Side-chain substitutions in a minibinder against chloramphenicol acetyltransferase

The target is chloramphenicol acetyltransferase from Flavobacteriaceae.

Target sequence: MYKFKEIGDNVEIFEPISIIDESKLTIKSNVRLSEFTLISGGEGVYIGNYVHIANHVSIAGGGILVVEDFVGVCAGVRIITGSDDITGNGIPSPMVSDEFRSYYRSHVVLKKHSFIGTNVIIHPGVTIGEGAVVASGSLVTKDLEPWGIYMGSPARKVRGRNMDTIKAMEKEIYKKNNIIPSNFDDVLNK

Starting minibinder: MSADDYSKVEILAMIMDGAIEGLLTEDEADELVSKVEAGEDVNPEVRELVRKAEAHRAGRTVISH

Predicted complex (target, then binder):
């Protein structure tokens, strides 16, 4: 039995799965976490309502992850919340003592209604804007604006995404199911 | 049957979940979304997706809250 910081209702965790430092995870309601995924708690992992994280996803790097309501994360996605310095200020290995390392902890934010395609890589410090779609295989190195469809390595906007139907569905679902929308605005104010 | 018919909202959510689970390719999901937006009846495709999802769930180990 996991001892999460918080866990809501209707949360399905498909095993085998690797969840490291689960006391750092806040999980809201109507969430699915699928097999062979690695979730390292780091400085905090916050998962909103109606989130689906598929199989073979990795969340690592020691920083903060925020996944807002209605986000989908497809198989094989790599979410990187921190890194060792690779420019020569330290040896990029956890196998040497900390005095020889130079590393940073950052964050990744997946805003409401974003959709992250199979095998996408997200770099530390990135915010994926509300409703943004990232095509499978893309590399995301910078913030993505809301309601765009992005692809490539590095990812670039290829077209817009219609928000009207999705925003109407959001209102209907919250009302119908009496769900309080998640609010993680304060987790990055440190 | 009418008890199994899904609203547009439900259909779009099921297509997204199918894509995340690998039951639909991204191209298949895009085509289904386009049909829904054009007002086409996709209940046969959705019923098949539901059958695939049920078969996919069988034999998995899940911890539920």
């Amino acid at each position: 039995m996991y001892k999460f910081k918080e866990i809501g209702d209707n949360v399905e965790i498909f095993e085998p799965i690797s969840i490291i430092d689960e006391s750092k995870l806040t999980i809201k309601s109507n969430v699915r976490l699928s097999e062979f995924t690695l979730i390292s708690g780091g400085e905090g992992v916050y998962i909103g309502n109606y989130v689906h994280i598929a199989n073979h996803v990795s969340i690592a790097g020691g920083g903060i992850l925020v996944v807002e309501d209605f986000v989908g994360v497809c198989a094989g996605v790599r979410i990187i919340t921190g890194s060792d310095d690779i420019t020569g200020n330290g040896i990029p290995s956890p196998m040497v003592s900390d005095e020889f390392r130079s590393y940073y902890r950052s964050h990744v934010v997946l805003k409401k209604h974003s959709f992250i395609g199979t095998n996408v890589i997200i770099h530390p410090g990135v915010t994926i804007g509300e409703g943004a779609v990232v095509a499978s295989g893309s590399l995301v190195t910078k913030d993505l604006e809301p309601w765009g469809i992005y692809m490539g390595s590095p990812a670039r906007k290829v077209r817009g995404r219609n928000m009207d139907t999705i925003k109407a569905m959001e209102k209907e679902i919250y009302k119908k199911n009496n769900i309080i929308p998640s609010n993680f605005d304060d987790v990055l104010n440190k | 049957m009418s008890a199994d018919d899904y609203s547009k909202v439900e259909i779009l959510a099921m297509i997204m979940d199918g894509a995340i689970e690998g039951l639909l390719t991204e191209d298949e999901a895009d085509e289904l979304v386009s049909k829904v937006e054009a007002g086409e009846d996709v209940n046969p495709e959705v019923r098949e997706l539901v059958r695939k999802a049920e078969a996919h769930r069988a034999g998995r180990t899940v911890i539920s809250h």

Every structure here is a prediction, and each change in binding reflects a computed assessment of the variant's interface rather than a measurement.

Round 1. Glu21Gln, in the binder's first helix, underperforms the starting design in silico. Glu21 forms a salt bridge with target Arg32 and both hydrogen-bonds to and lies against target His52. The glutamine variant cannot be placed reliably on the target. Since an amide keeps the size of the carboxylate but not its charge, this site probably favors an anion. The starting design remains the template, the best design so far.

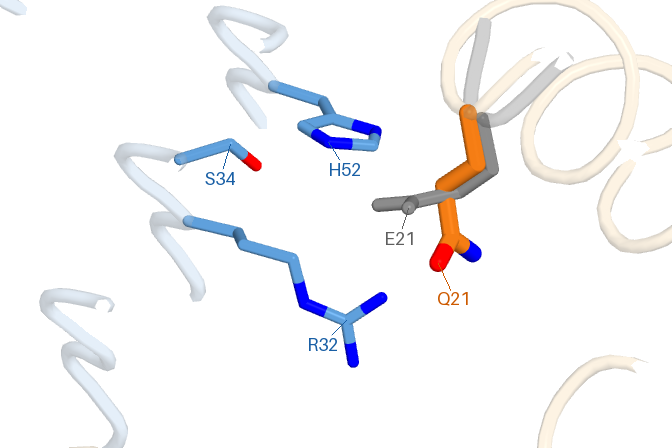
Glu21Gln beside target Arg32, Ser34 and His52, with the old side chain in gray, the new one in orange and target residues in blue. Dashes in these pictures mark polar contacts in a single prediction; the text follows the consensus of the predictions, so the two can differ.

Round 2. Ala19Gly + Ile63Ala gives a predicted loss and leaves the binding mode uncertain. Ala19, in the first helix, only grazes target Cys74 and Phe115. Ile63, in the binder's terminal strand, makes a backbone hydrogen bond with target Ile13 and rests against target Glu15. Glycine may loosen the helix, and alanine may support the strand less well, but their effects cannot be separated. Neither is kept.

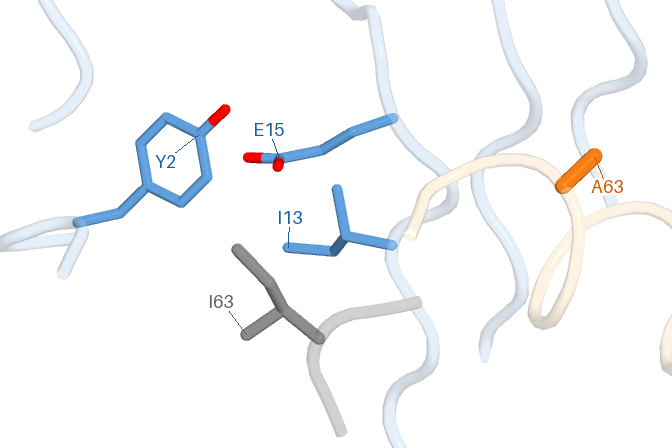
Ile63Ala, with the variant laid onto the template's pose, near target Tyr2, Ile13 and Glu15.

Round 3. With Val9Glu, the design underperforms in silico. Val9, in the first helix, sits against Met169 and Ile173 on a target helix, whereas the variant finds no dependable placement. A carboxylate is costly to strip of water and probably suits this nonpolar patch poorly, especially with target Glu172 nearby. Valine stays.

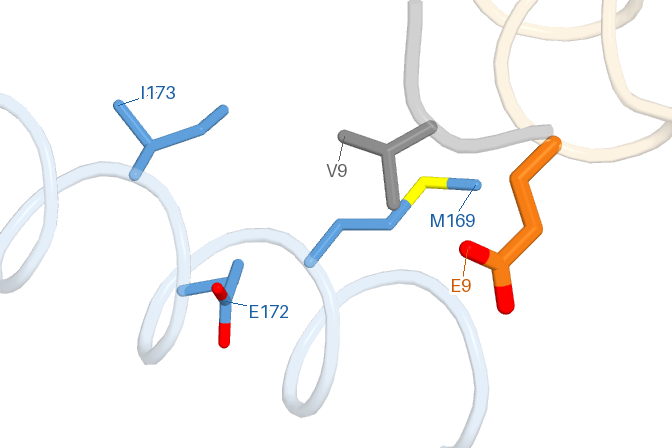
Val9Glu alongside target Met169, Glu172 and Ile173.

Round 4. Ala13Leu + Glu21Asp, both in the first helix, outperforms the template in silico. Ala13 has no consistent partner, while the longer leucine reaches target Ile173. Asp21 keeps the salt bridge to target Arg32 and the hydrogen bond to target His52, although it no longer lies against the histidine. Added hydrophobic contact with the charge preserved is a plausible explanation, but neither substitution can be credited alone. The pair enters the template.

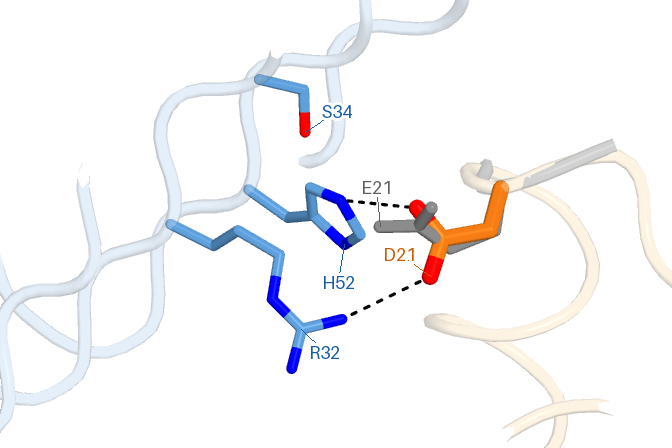
Glu21Asp with target Arg32, Ser34 and His52.

Round 5. A predicted gain follows from Glu26Met, in the second helix. The glutamate hydrogen-bonds to target Ser136; methionine gives up that bond and settles against target Phe115. A flexible thioether fits well against an aromatic ring, and this nonpolar contact appears to be worth more than the polar one it replaces. Met26 is carried forward.

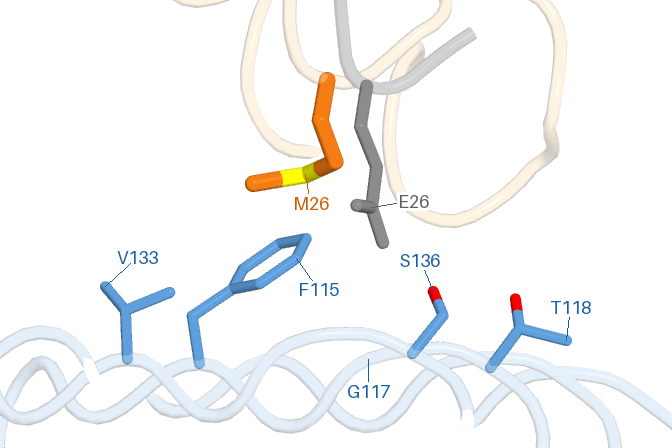
Glu26Met among target Phe115, Gly117, Thr118, Val133 and Ser136.

Round 6. Val33Met, also in the second helix, outperforms the template in silico. Neither valine nor methionine touches the target consistently in these two structures, so the contacts do not explain the result. Methionine is generally more at home in a helix than the beta-branched valine, which might help indirectly. The template takes on Met33.

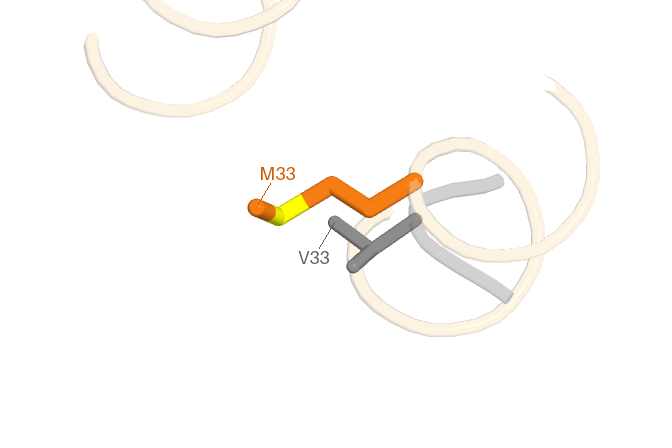
Val33Met, with no target residue close enough to be drawn.

Round 7. Glu37Ser leaves predicted binding essentially unchanged. Glu37, in the second helix, rests on target Thr165, while the shorter serine only brushes target Thr165 and Met169. Binder Met33 meanwhile comes into contact with Met169. Either the two changes offset each other or the glutamate contributes little. The template retains Glu37.

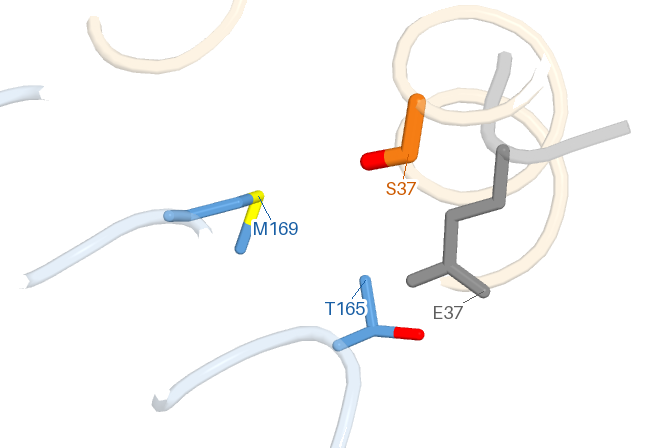
Glu37Ser near target Thr165 and Met169.

Round 8. Arg57Ser, in the third helix, brings a large predicted loss. The arginine forms a salt bridge with target Glu12 and lies against target Phe14, although it also sits near the like charge of target Arg32. Serine makes no lasting contact. Relieving the possible repulsion evidently does not make up for leaving these strand residues uncovered, which suggests that the position needs a side chain with reach. Serine is discarded.

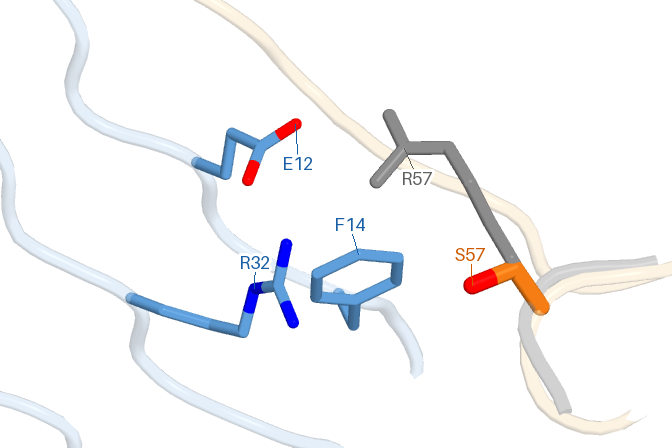
Arg57Ser facing target Glu12, Phe14 and Arg32.

Round 9. Arg60Tyr underperforms by a wide margin in silico. From the loop after the third helix, Arg60 leans on target Phe14 and forms a salt bridge with target Glu35. The tyrosine variant has no well-defined position on the target. An aromatic ring could in principle meet Phe14, but it lacks arginine's flexibility and positive charge, a combination that this site seems to prefer. Arg60 stays.

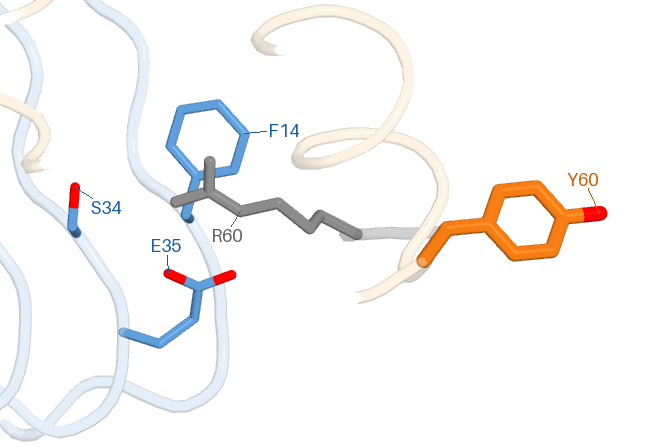
Arg60Tyr, with the variant superimposed on the template's pose, beside target Phe14, Ser34 and Glu35.

Round 10. The predicted loss from Asp21Met is large. Methionine can reproduce neither the aspartate's salt bridge with target Arg32 nor its hydrogen bond to target His52, and no credible complex emerges. Together with round 1, this points to a preference for a carboxylate over neutral side chains, whether polar or nonpolar. The template is unchanged.

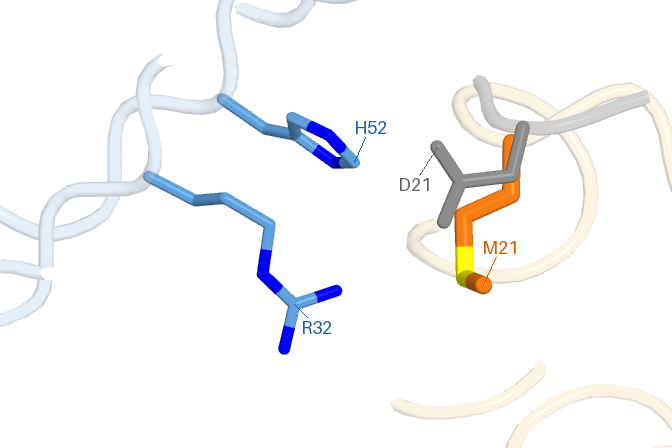
Asp21Met next to target Arg32 and His52.

Round 11. Arg60Asp also underperforms heavily in silico. The arginine's contacts with target Phe14 and Glu35 give way to an unresolved binding mode. Aspartate is probably too short to cover the phenyl ring, and it would present a negative charge to the glutamate. Because neutral tyrosine also does poorly, repulsion is unlikely to be the whole explanation. Arginine is again retained.

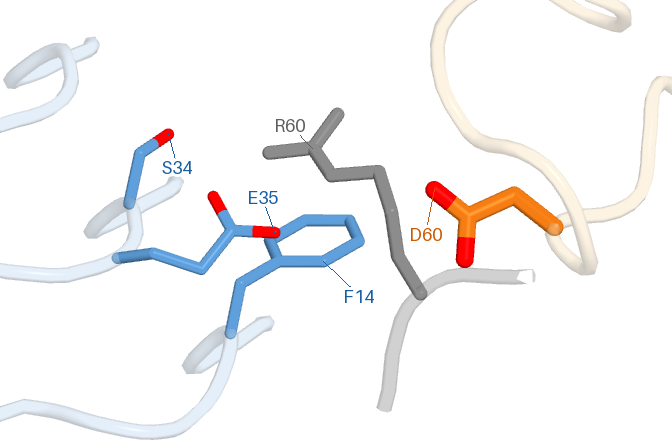
Arg60Asp, with the variant overlaid on the template's pose, near target Phe14, Ser34 and Glu35.

Round 12. Ile20Ala, in the first helix, produces a predicted loss. Isoleucine fits against target His52, Gly72, Cys74 and Phe115, whereas alanine reaches only His52. A lone methyl group probably leaves too much of this surface unfilled, and the substitution is dropped.

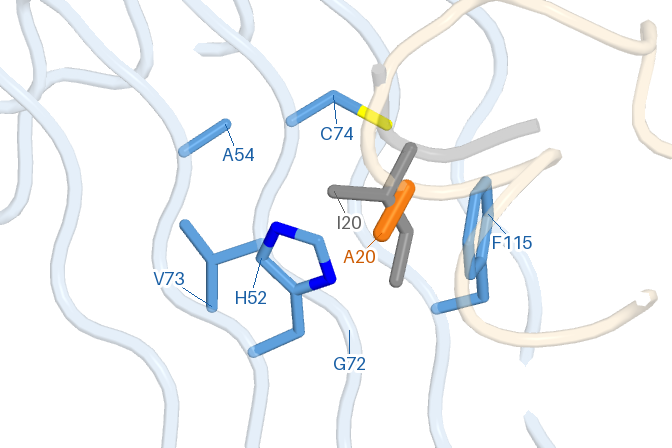
Ile20Ala against target His52, Ala54, Gly72, Val73, Cys74 and Phe115.

Round 13. Ile20Thr outperforms the template in silico. Threonine lets go of target Phe115 but keeps the contacts with target His52, Gly72 and Cys74, and binder Met33 now meets target Met169. Threonine is beta-branched like isoleucine, yet smaller and more polar. Read with the alanine result, this suggests a site best filled by a compact branched residue; no new hydrogen bond appears to account for the gain. Thr20 joins the template.

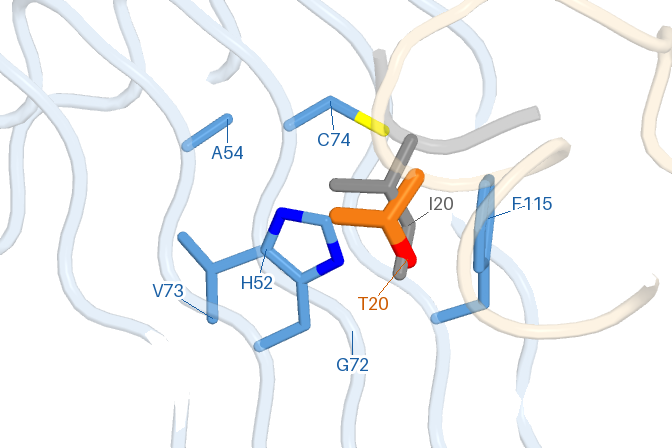
Ile20Thr against target His52, Ala54, Gly72, Val73, Cys74 and Phe115.

Round 14. Asp30Phe + Arg60His + His65Ile results in a predicted loss. In the second helix, Phe30 trades a salt bridge with target Arg161 for nonpolar contact with target Val133 and Ile149. His60 still touches target Phe14 but holds target Glu35 by a hydrogen bond instead of a salt bridge. At the end of the strand, Ile65 preserves the histidine's contact with target Ile7 and its backbone hydrogen bonds to target Asn10 and Val11.

Elsewhere, binder Leu13, Asp21 and Thr61 gain contact with target Phe70, His52 and Glu15, respectively. Binder Lys8 loses its salt bridge to target Glu172, and binder Thr20 leaves target Cys74. The lost ion pairs may outweigh the added packing, though no single substitution can be blamed. None is adopted.

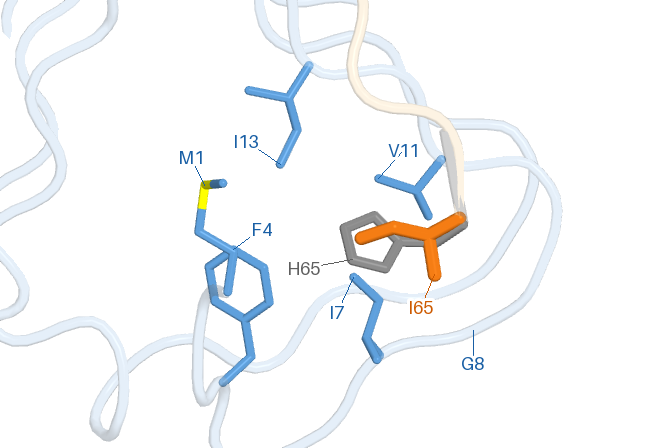
His65Ile among target Met1, Phe4, Ile7, Gly8, Val11 and Ile13.

Round 15. Arg57Tyr + Val62Pro + Ser64Ile yields a predicted gain. Tyr57 gives up the salt bridge to target Glu12 but stays on target Phe14, and it both lies against and hydrogen-bonds to target Arg32, formerly a like-charged neighbor. Pro62 keeps the valine's contacts with target Glu12 and Phe14 and may stiffen the loop. Ile64, like the serine before it, only skims the target strand.

Binder Met16 also gains contact with target Met169, while binder Asp21 loses its salt bridge to Arg32 and binder Thr61 its backbone hydrogen bond to target Glu15. Turning a repulsion into a favorable contact is an attractive explanation, but the tyrosine is not tested alone. All three substitutions pass into the template.

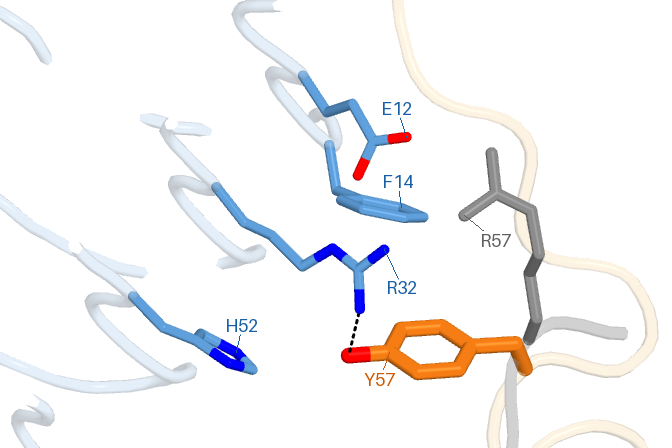
Arg57Tyr with target Glu12, Phe14, Arg32 and His52.

Round 16. Asp21Asn underperforms sharply in silico. Both residues hydrogen-bond to target His52, and the template already lacks the salt bridge from this position. The variant loses the packing of binder Asp17 against His52 and gains contact between binder Val9 and target Glu172, shifts that hardly explain so large an effect. Since every neutral replacement at position 21 does poorly, the charge may matter even without a direct ion pair, perhaps through longer-range attraction to target Arg32. Asp21 is kept.

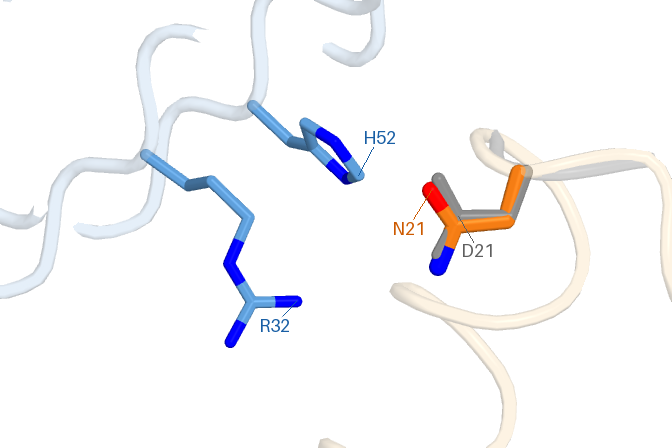
Asp21Asn beside target Arg32 and His52.

Round 17. Pro62Phe causes a large predicted loss. Proline nestles against target Glu12 and Phe14, but the phenylalanine variant cannot be positioned with confidence. As valine makes the same contacts as proline, the likelier problem is the bulk of the phenyl ring, which may crowd the loop where it leads into the strand. Proline stays.

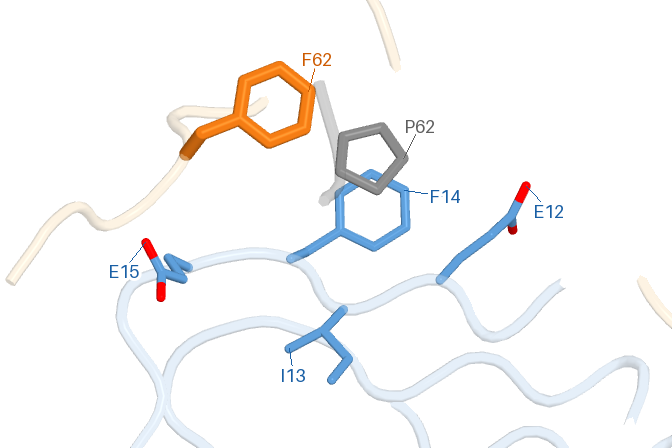
Pro62Phe, with the variant laid onto the template's pose, near target Glu12, Ile13, Phe14 and Glu15.

The best design overall is the template from round 15, carrying Ala13Leu + Ile20Thr + Glu21Asp + Glu26Met + Val33Met + Arg57Tyr + Val62Pro + Ser64Ile. It far outperforms the starting design in silico, and its interface is predicted with confidence.

Final minibinder: MSADDYSKVEILLMIMDGATDGLLTMDEADELMSKVEAGEDVNPEVRELVRKAEAHYAGRTPIIH

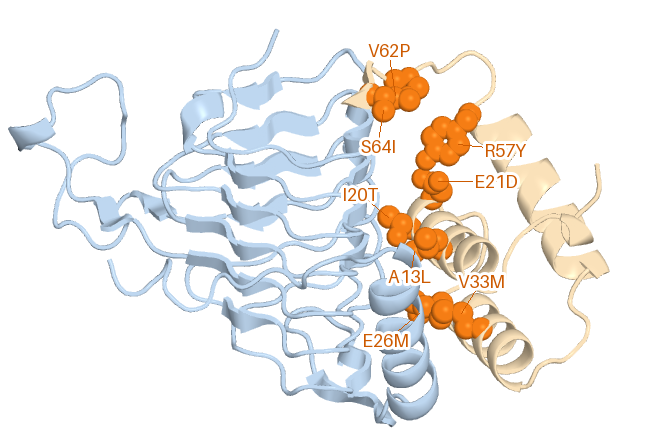
The whole final complex, with the target in pale blue, the binder in pale orange and the side chains that differ from the start as orange spheres.

The predictions favor a binder that covers the target's exposed hydrophobic residues with nonpolar side chains. Binder Val9, Leu12, Leu13, Met16 and Met33 together cover target Met169 and Ile173 and extend to target Tyr50 and Phe70, while binder Ala19 and Met26 meet target Phe115. Beside target His52, Gly72 and Cys74, position 20 does best with a compact branched threonine, and position 21 needs a carboxylate near target His52 and Arg32. Salt bridges from binder Lys8, Asp27 and Asp30 to target Glu172, Arg159 and Arg161 complete this surface, although none is tested in isolation.

Around target Phe14, the favored arrangement is a large residue at binder position 57, tyrosine in the best design, an arginine at 60 that also pairs with target Glu35, and a compact residue such as proline at 62. The binder's terminal strand then pairs with the target through the backbone of positions 63 and 65. The predictions argue against an acidic residue at position 9, a neutral one at 21, very small side chains at 20 or 57, replacement of Arg60, and a bulky aromatic at 62.